Scientist: An exposed methionine, next door to a proline, marks this site on the bacterial transcription elongation factor GreA. The binder is an 86-residue helical minibinder.

Target: MKEKILLTKEKKVALELELKNLIEVKKPEISAALALARQNDLSDDTDDLSIMLVDKELIEDRIKELKELLANSKVIDKKSCNPNFVGVGTEIKVEFNGKKQDLKLVTTLESDPMKGYISEGSPLGKALLKAQVGKTVSYKVKEKKFEYKILEIC

Starting binder: GNPPLFVQLMMQAMENANDREKALKAIYQLVSLFPDKIGKQLEKAISDLMKQLEEAYENGDEKKQKKATKKIMAKIMKYAEKARNQ

Predicted structure:
């Protein structure tokens, strides 16, 4: 099995946008500039044509590179098990009442309390957001205080 | 491993139905696991049952304490299913 390039979703989206811009904007621009330069008198500016040809080659090479990278990539849902902070999409191990619990911070649409998928818009989710390993997060509901210690963030 | 947090809290509420502080704490902690909008709907849905539970504590009626707690857990479970379907 060939080694795949591991990308976060955010990085993959950024690379897809770069590829789209190169194909839809940059390549047509340089092609039009080259066509215009060849129609005009070339006796005075062969350096401009040479520069444009190099730029075209660089654009085409980047397009090829991005196509290959994206075709051979795998999106991972989580970074290494040492993110600095809890964020949406992170898996979290907490301690509550001396017992370890696995949670995931998610969007409200992905919420599933029975599976431990906690919405960022819930009281617990709000308390977890941006927390660091080793911290104890707390919140109150009806004057009752709840505490969770962050053991791991992935 | 350990049971999921949701299951653990439901068991705590049922096992401690006759202990006002432990039962109410487990119930409110369960509600806090839901997105705010759904949690508010759940609070309204269990409001009468919560009043019945409080009256059962005031009267020392252990049978009613367990019965109300069981009904509250059934409502919370239905809302957990509703959250998954949205």
């Amino acid at each position: 099995m060939k080694e795949k390039i591991l990308l976060t979703k955010e990085k993959k989206v950024a690379l897809e946008l770069e590829l789209k811009n190169l194909i839809e904007v940059k390549k047509p621009e340089i092609s039009a500039a080259l066509a215009l330069a060849r129609q005009n008198d070339l006796s005075d500016d062969t350096d401009d044509l040479s520069i444009m040809l190099v730029d075209k080659e660089l654009i085409e090479d980047r397009i090829k590179e991005l196509k290959e990278l994206l075709a051979n990539s795998k999106v991972i849902d989580k970074k290494s098990c040492n993110p600095n902070f809890v964020g949406v999409g992170t898996e979290i191990k907490v301690e509550f009442n001396g017992k370890k619990q696995d949670l995931k911070l998610v969007t409200t649409l992905e919420s599933d309390p029975m599976k431990g998928y906690i919405s960022e818009g819930s009281p617990l989710g709000k308390a977890l957001l941006k927390a660091q390993v080793g911290k104890t997060v707390s919140y109150k509901v009806k004057e009752k205080k709840f505490e969770y210690k962050i053991l791991e963030i992935c | 491993g350990n049971p999921p947090l949701f299951v653990q809290l439901m068991m705590q509420a049922m096992e401690n139905a006759n202990d006002r502080e432990k039962a109410l704490k487990a119930i409110y902690q369960l509600v806090s696991l839901f997105p705010d909008k759904i949690g508010k709907q759940l609070e309204k849905a269990i409001s009468d049952l919560m009043k019945q539970l409080e009256e059962a504590y005031e009267n020392g009626d252990e049978k009613k304490q367990k019965k109300a707690t069981k009904k509250i857990m059934a409502k919370i479970m239905k809302y957990a299913e509703k959250a998954r379907n949205q």

What are we going on?

Colleague: Structures and outcomes alike are computed, not measured: each effect comes from comparing predicted interfaces. Every trial mutates the best binder so far, which we call the reference.

Scientist: Does lysine in place of Leu24, in the binder's second helix, undermine the reference?

Colleague: No, it is predicted to keep pace. Either side chain only grazes the target's Lys144, so little seems to be at stake there.

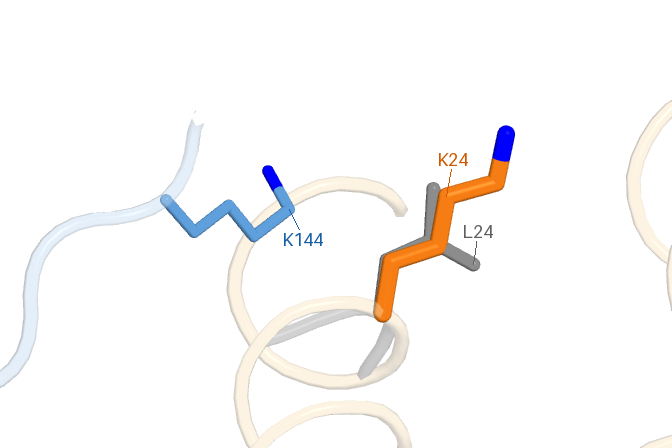
Lysine in place of Leu24 near Lys144, with the old side chain gray, the new one orange and target residues blue. The close-ups each come from a single predicted structure, whose polar contacts are dashed; the text follows the consensus of the predictions, so the two can differ.

Scientist: How does alanine in place of Ser32, further along that helix, change binding?

Colleague: It erodes predicted binding. Alanine keeps the packing against the target's Pro123 and Tyr139 and the backbone hydrogen bond with Leu124. Lacking a hydroxyl, it loses serine's hydrogen bond to Tyr139, the likely cost.

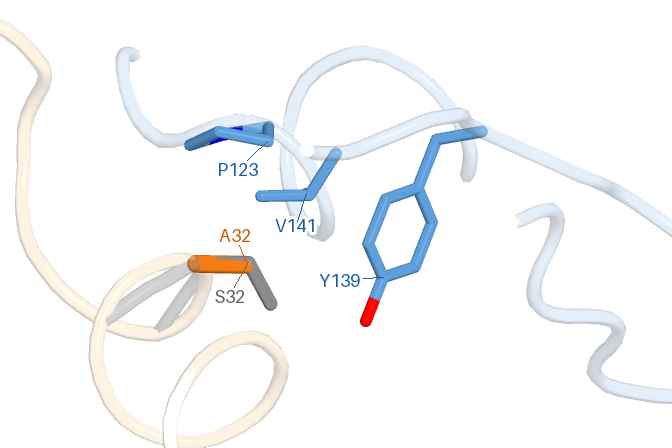
Alanine in place of Ser32, with target Pro123, Tyr139 and Val141.

Scientist: With lysine in place of Glu21 and aspartate in place of Ser32, is binding better or worse?

Colleague: Far worse in the prediction, with no reliable pose. Glu21's salt bridge with the target's Lys144 would give way to like charges, and aspartate would bring a charge into serine's snug spot. Either could be responsible.

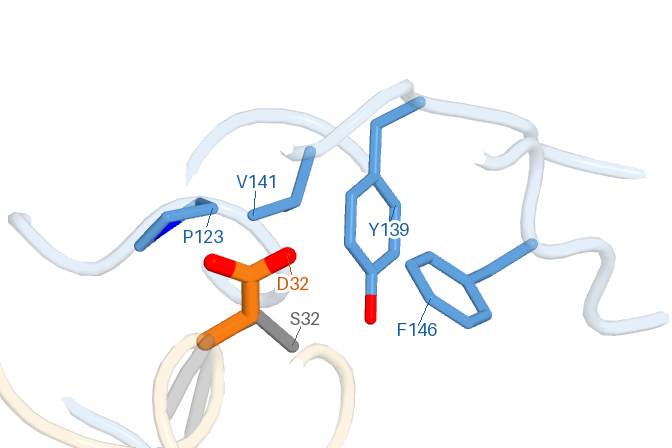
Aspartate in place of Ser32, with target Pro123, Tyr139, Val141 and Phe146.

Scientist: Might alanine in place of Lys25, with glutamate in place of Asp36, bind more poorly?

Colleague: No, binding should be similar, so the reference stays. Alanine loses the target's Lys144 but still touches Phe146. In the binder's third helix, glutamate preserves both the backbone hydrogen bond with Gly121 and the salt bridge with Lys126.

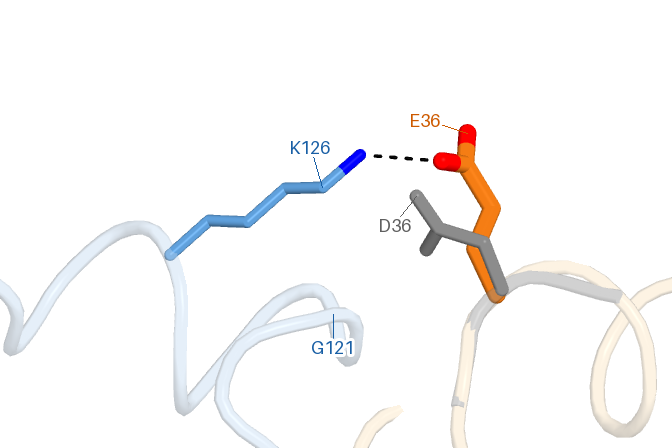
Glutamate in place of Asp36, with target Gly121 and Lys126.

Scientist: Do valine in place of Phe6 and tyrosine in place of Asp36 make a better binder?

Colleague: No, a poorer one is predicted. In the first helix, valine still meets the target's Pro113 and Met114, though with less surface to offer. Tyrosine keeps the Gly121 backbone bond but forfeits the Lys126 salt bridge. Both may contribute.

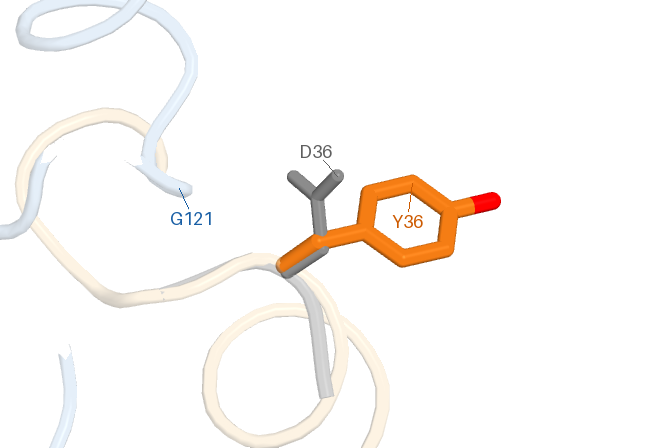
Tyrosine in place of Asp36, with target Gly121.

Scientist: Judge aspartate in place of Phe34 with valine in place of Pro35. Does binding drop?

Colleague: Yes, predicted binding drops steeply, and the binder finds no settled position. In this loop, Phe34 rests on the target's Pro113, and Pro35 on Thr108, Ser111 and Ser119. Introducing charge and removing proline's rigidity could each upset that fit.

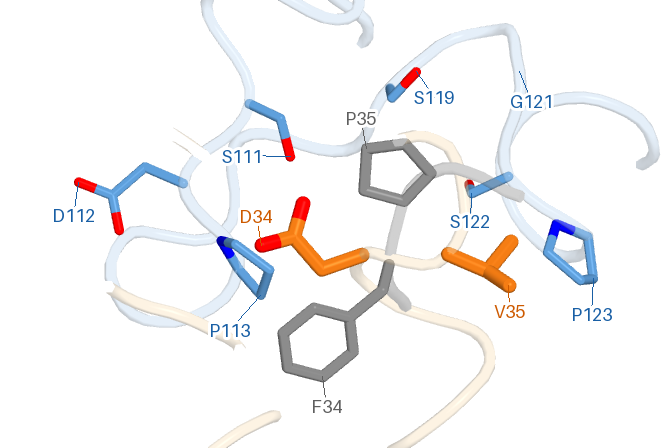
Aspartate in place of Phe34 and valine in place of Pro35, with target Ser111, Pro113 and Ser119.

Scientist: Does valine in place of Phe34, with threonine in place of Glu43, undermine the reference?

Colleague: No, it builds on it in the prediction and becomes the new reference. Valine only brushes the target's Pro113, Ser122 and Pro123, and threonine drops Glu43's faint contact with Lys142. The binder's Pro4 and Val7 gain Met114 while Ala80 loses it. That resettling may help, but neither mutation can be credited alone.

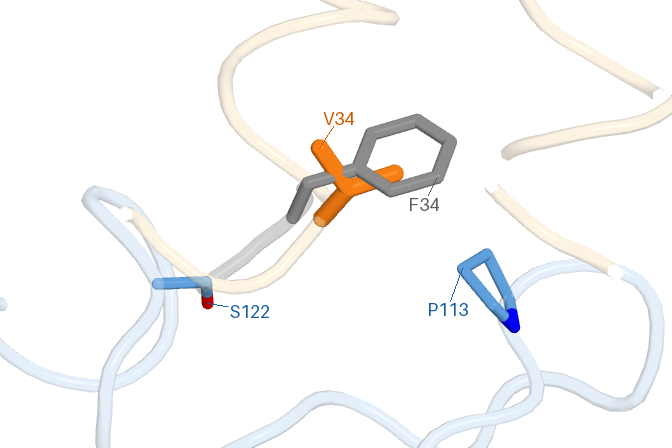
Valine in place of Phe34, with target Pro113 and Ser122.

Scientist: What does asparagine in place of Tyr79, in the fourth helix, do to binding?

Colleague: It leaves predicted binding about as is, and isn't kept. Neither residue holds a steady target contact here, and a new touch between the binder's Pro4 and the target's Lys115 brings no evident benefit.

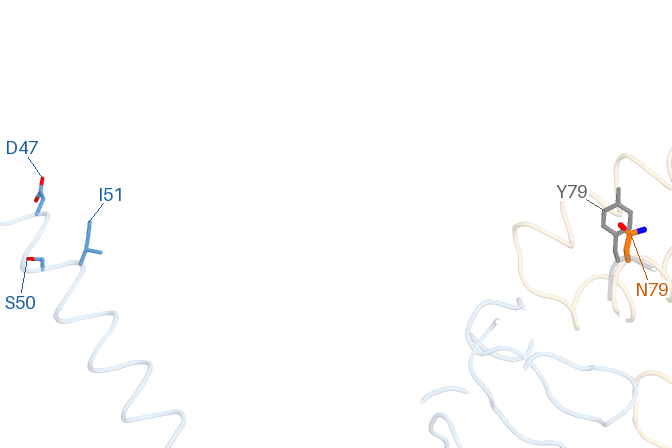
Asparagine in place of Tyr79, with target Asp47, Ser50 and Ile51.

Scientist: Is isoleucine in place of Tyr28, with valine in place of Gln86, better or worse?

Colleague: Far worse, as modelled, with no trustworthy complex. Tyr28 spreads its ring across the target's Val141, Lys142 and Lys144, whereas the terminal Gln86 has no lasting contact. Losing the ring is the likelier cause, though it isn't tested alone.

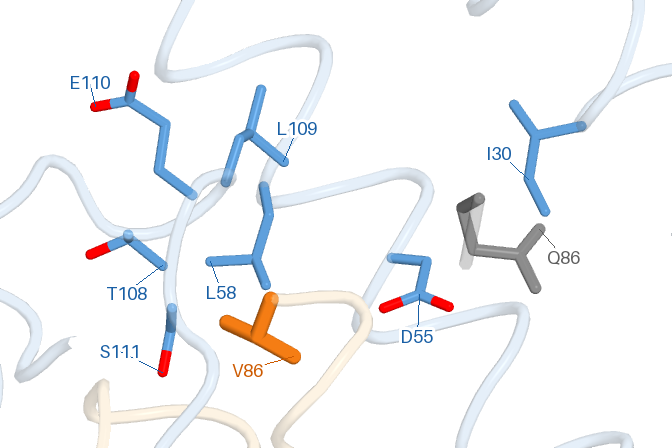
Valine in place of Gln86, with target Thr108, Leu109, Glu110 and Ser111.

Scientist: Might isoleucine in place of Pro35 weaken binding?

Colleague: Yes, much poorer binding is expected, and the pose becomes uncertain. Proline fits compactly against the target's Thr108, Ser111 and Ser119 while restraining the binder's backbone. A branched side chain probably does neither job.

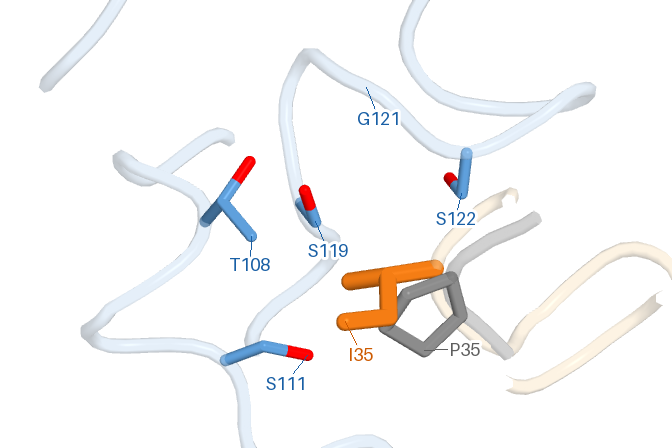
Isoleucine in place of Pro35, with target Thr108, Ser111 and Ser119.

Scientist: Does histidine in place of Gln29, in the second helix, give a better binder?

Colleague: Yes, it is predicted to be better, and it joins the reference. Histidine retains glutamine's packing on the target's Phe96 and Phe146 and its hydrogen bond to Tyr148, and now packs on Tyr148 too. A flat, polar ring seems to suit this aromatic cluster, even though the binder's Arg84 stops packing on Asp112.

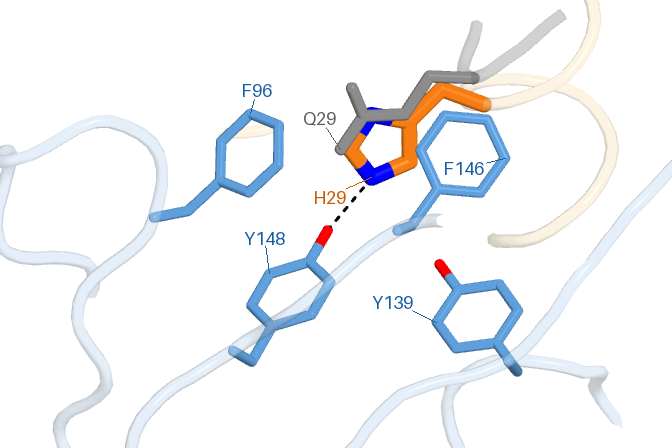
Histidine in place of Gln29, with target Phe96, Phe146 and Tyr148.

Scientist: Take asparagine in place of Asp36 and leucine in place of Arg84. Does binding fall?

Colleague: Yes, it falls sharply in the prediction, leaving no dependable pose. Arg84 by now only skims the target's Lys26, but neutral asparagine cannot form Asp36's salt bridge with Lys126. That fits the glutamate and tyrosine trials, although each includes a second mutation.

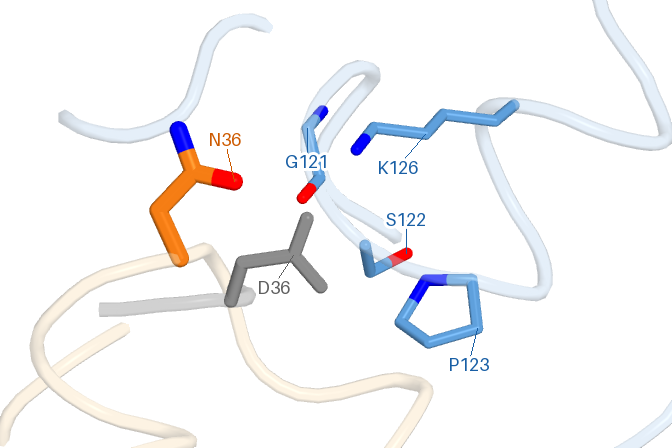
Asparagine in place of Asp36, with target Gly121 and Lys126.

Scientist: Do leucine in place of Phe6 and alanine in place of Leu33 undermine the reference?

Colleague: Yes, severely: the prediction can no longer place the binder with confidence. Phe6 covers the target's Pro113 and Met114, and Leu33, ending the second helix, sits against Ile118 and Leu124. Shrinking both presumably leaves these hydrophobic surfaces poorly covered.

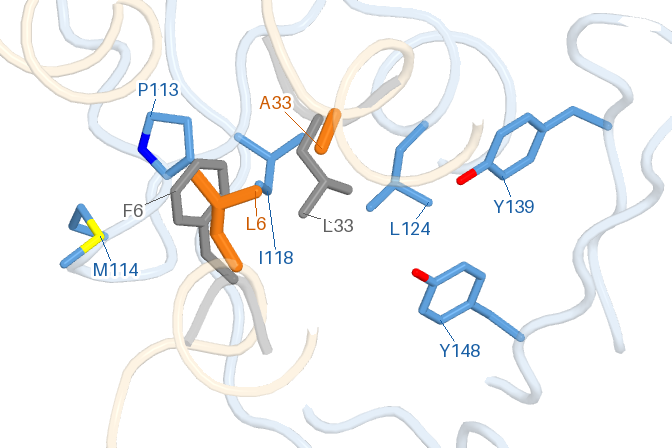
Leucine in place of Phe6 and alanine in place of Leu33, with target Pro113, Met114, Ile118 and Leu124.

Scientist: How does isoleucine in place of Leu9, again with alanine in place of Leu33, affect binding?

Colleague: It greatly erodes predicted binding, again without a clear pose. Leu9 hardly reaches the target's Phe96, so suspicion falls on the shared alanine, which would leave a gap beside Ile118 and Leu124.

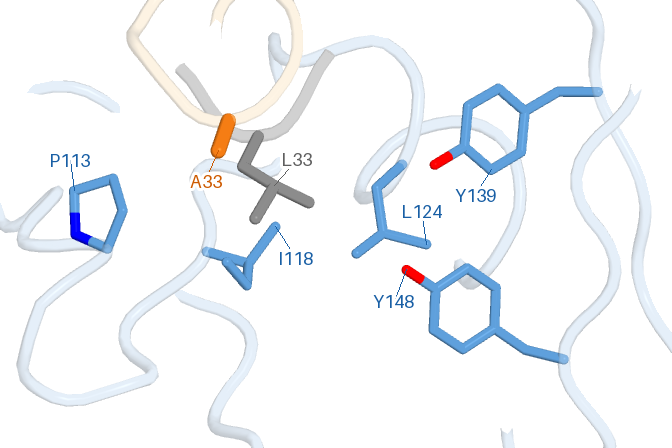
Alanine in place of Leu33, with target Ile118 and Leu124.

Scientist: Does tryptophan in place of Ala80, in the fourth helix, leave binding better or worse?

Colleague: Worse, by prediction. Tryptophan keeps alanine's contact with the target's Pro113 and adds Ser111. The binder's Leu33 gains Pro113 and Arg84 forms a salt bridge with Asp112, while Lys78 loses Ile51. The contacts don't readily explain the decline; perhaps the bulk displaces the helix.

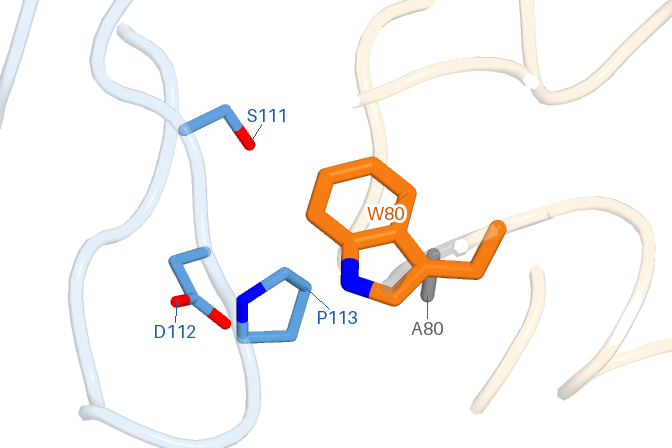
Tryptophan in place of Ala80, with target Ser111, Asp112 and Pro113.

Scientist: Might leucine in place of Pro35 bind more poorly?

Colleague: Yes, far poorer binding is expected, with no convincing placement. Leucine fares like isoleucine, suggesting that the target's Thr108, Ser111 and Ser119 call for proline's shape, and that hydrophobicity isn't enough.

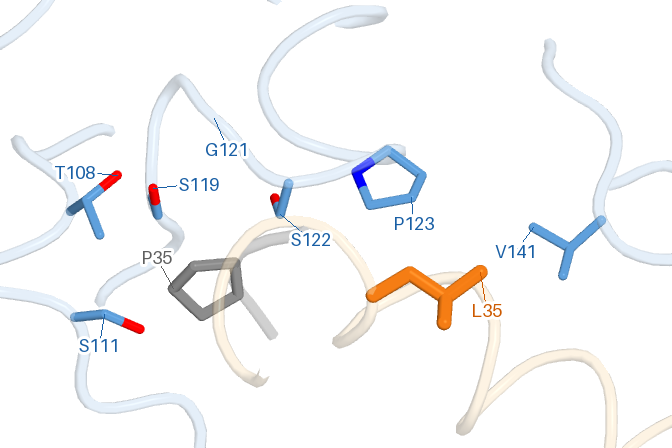
Leucine in place of Pro35, with target Thr108, Ser111 and Ser119.

Scientist: Do glutamate in place of Leu5 and serine in place of Leu24 improve on the reference?

Colleague: No, the predicted binder is much poorer, and its pose is unresolved. Leu5 lies against the target's Gln101 and Tyr148, where a charge may be unwelcome. Position 24 is marginal to the interface and tolerates lysine, but serine could still destabilize its helix.

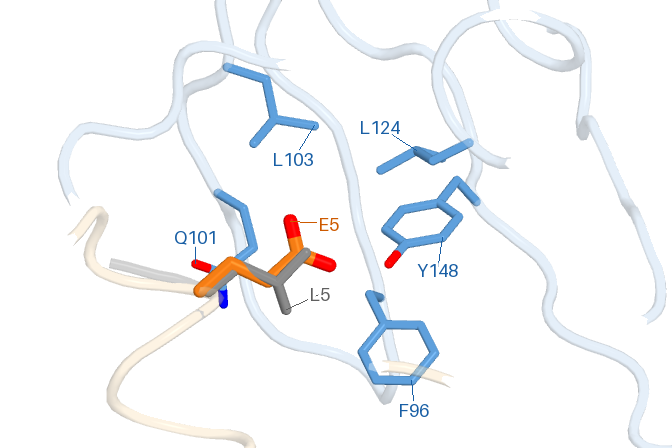
Glutamate in place of Leu5, with target Phe96, Gln101 and Tyr148.

Scientist: Consider valine in place of Asn2, in the opening loop. Does binding drop?

Colleague: No, it holds steady in the prediction, and the reference is unchanged. Asparagine's hydrogen bond to the backbone of the target's Lys100 gives way to glancing contact with Lys100 and Gln101, so that bond looks dispensable.

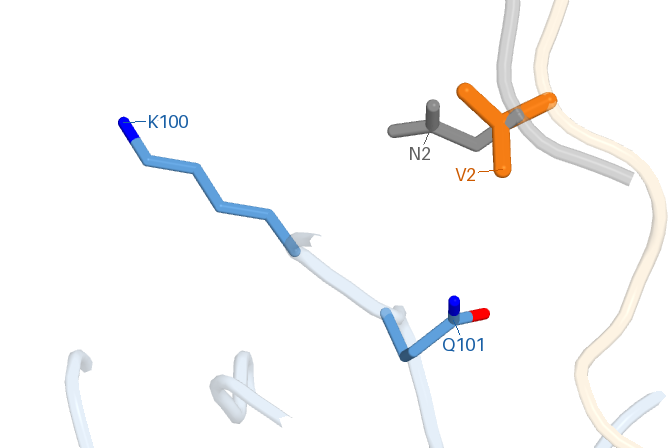
Valine in place of Asn2, with target Lys100 and Gln101.

Scientist: Do phenylalanine in place of Leu33 and asparagine in place of Ala83 undermine the reference?

Colleague: No, they are predicted to build on it, and both are kept. Phenylalanine holds the target's Ile118 and Leu124 and also reaches Pro113. The binder's Pro4 gains Lys115 and Met77 gains Met114, while Asn2 loses its hydrogen bond. Position 83 has no stable contact either way, so fuller packing at 33 is the plausible, though unisolated, explanation.

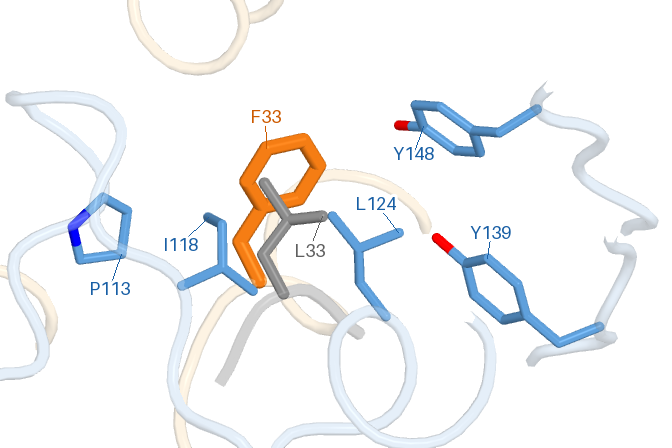
Phenylalanine in place of Leu33, with target Pro113, Ile118 and Leu124.

Scientist: Which design comes out best overall?

Colleague: That last one, predicted to bind far better than the start, with a confidently modelled interface. It carries the mutations to His29, Phe33, Val34, Thr43 and Asn83.

Final binder: GNPPLFVQLMMQAMENANDREKALKAIYHLVSFVPDKIGKQLTKAISDLMKQLEEAYENGDEKKQKKATKKIMAKIMKYAEKNRNQ

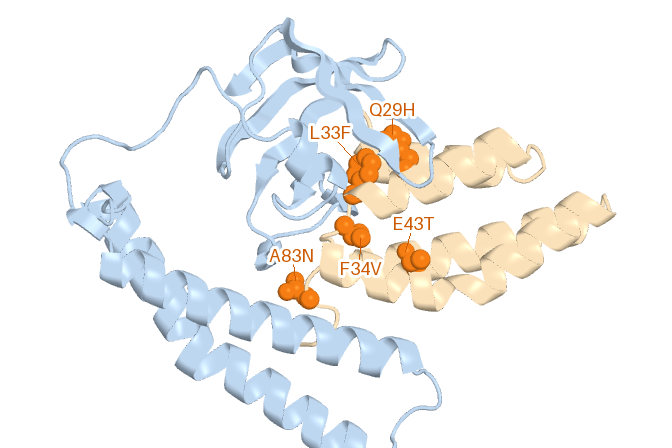
The final complex, with the target pale blue, the binder pale orange and side chains that differ from the start as orange spheres.

Scientist: So what does this target want from a binder?

Colleague: The predictions favor hydrophobic cover for its Pro113 and Met114, from binder residues such as Phe6, and a large nonpolar residue at 33 against Ile118 and Leu124. They favor histidine at 29 in the aromatic cluster, serine's hydroxyl at 32 for Tyr139, and proline at 35. Less directly, they support Leu5, Tyr28 and an acid at 36 facing Lys126.

The final model also pairs the binder's Lys37 with the target's Glu57 and Asp61, and Lys75 and Lys78 with the acidic patch of Asp45, Asp47 and Asp48, though no trial mutates those lysines. The predictions argue against replacing Pro35 or putting tryptophan at 80 and, from paired mutations, against shrinking 33 or placing charge on the packed positions 5, 32 and 34.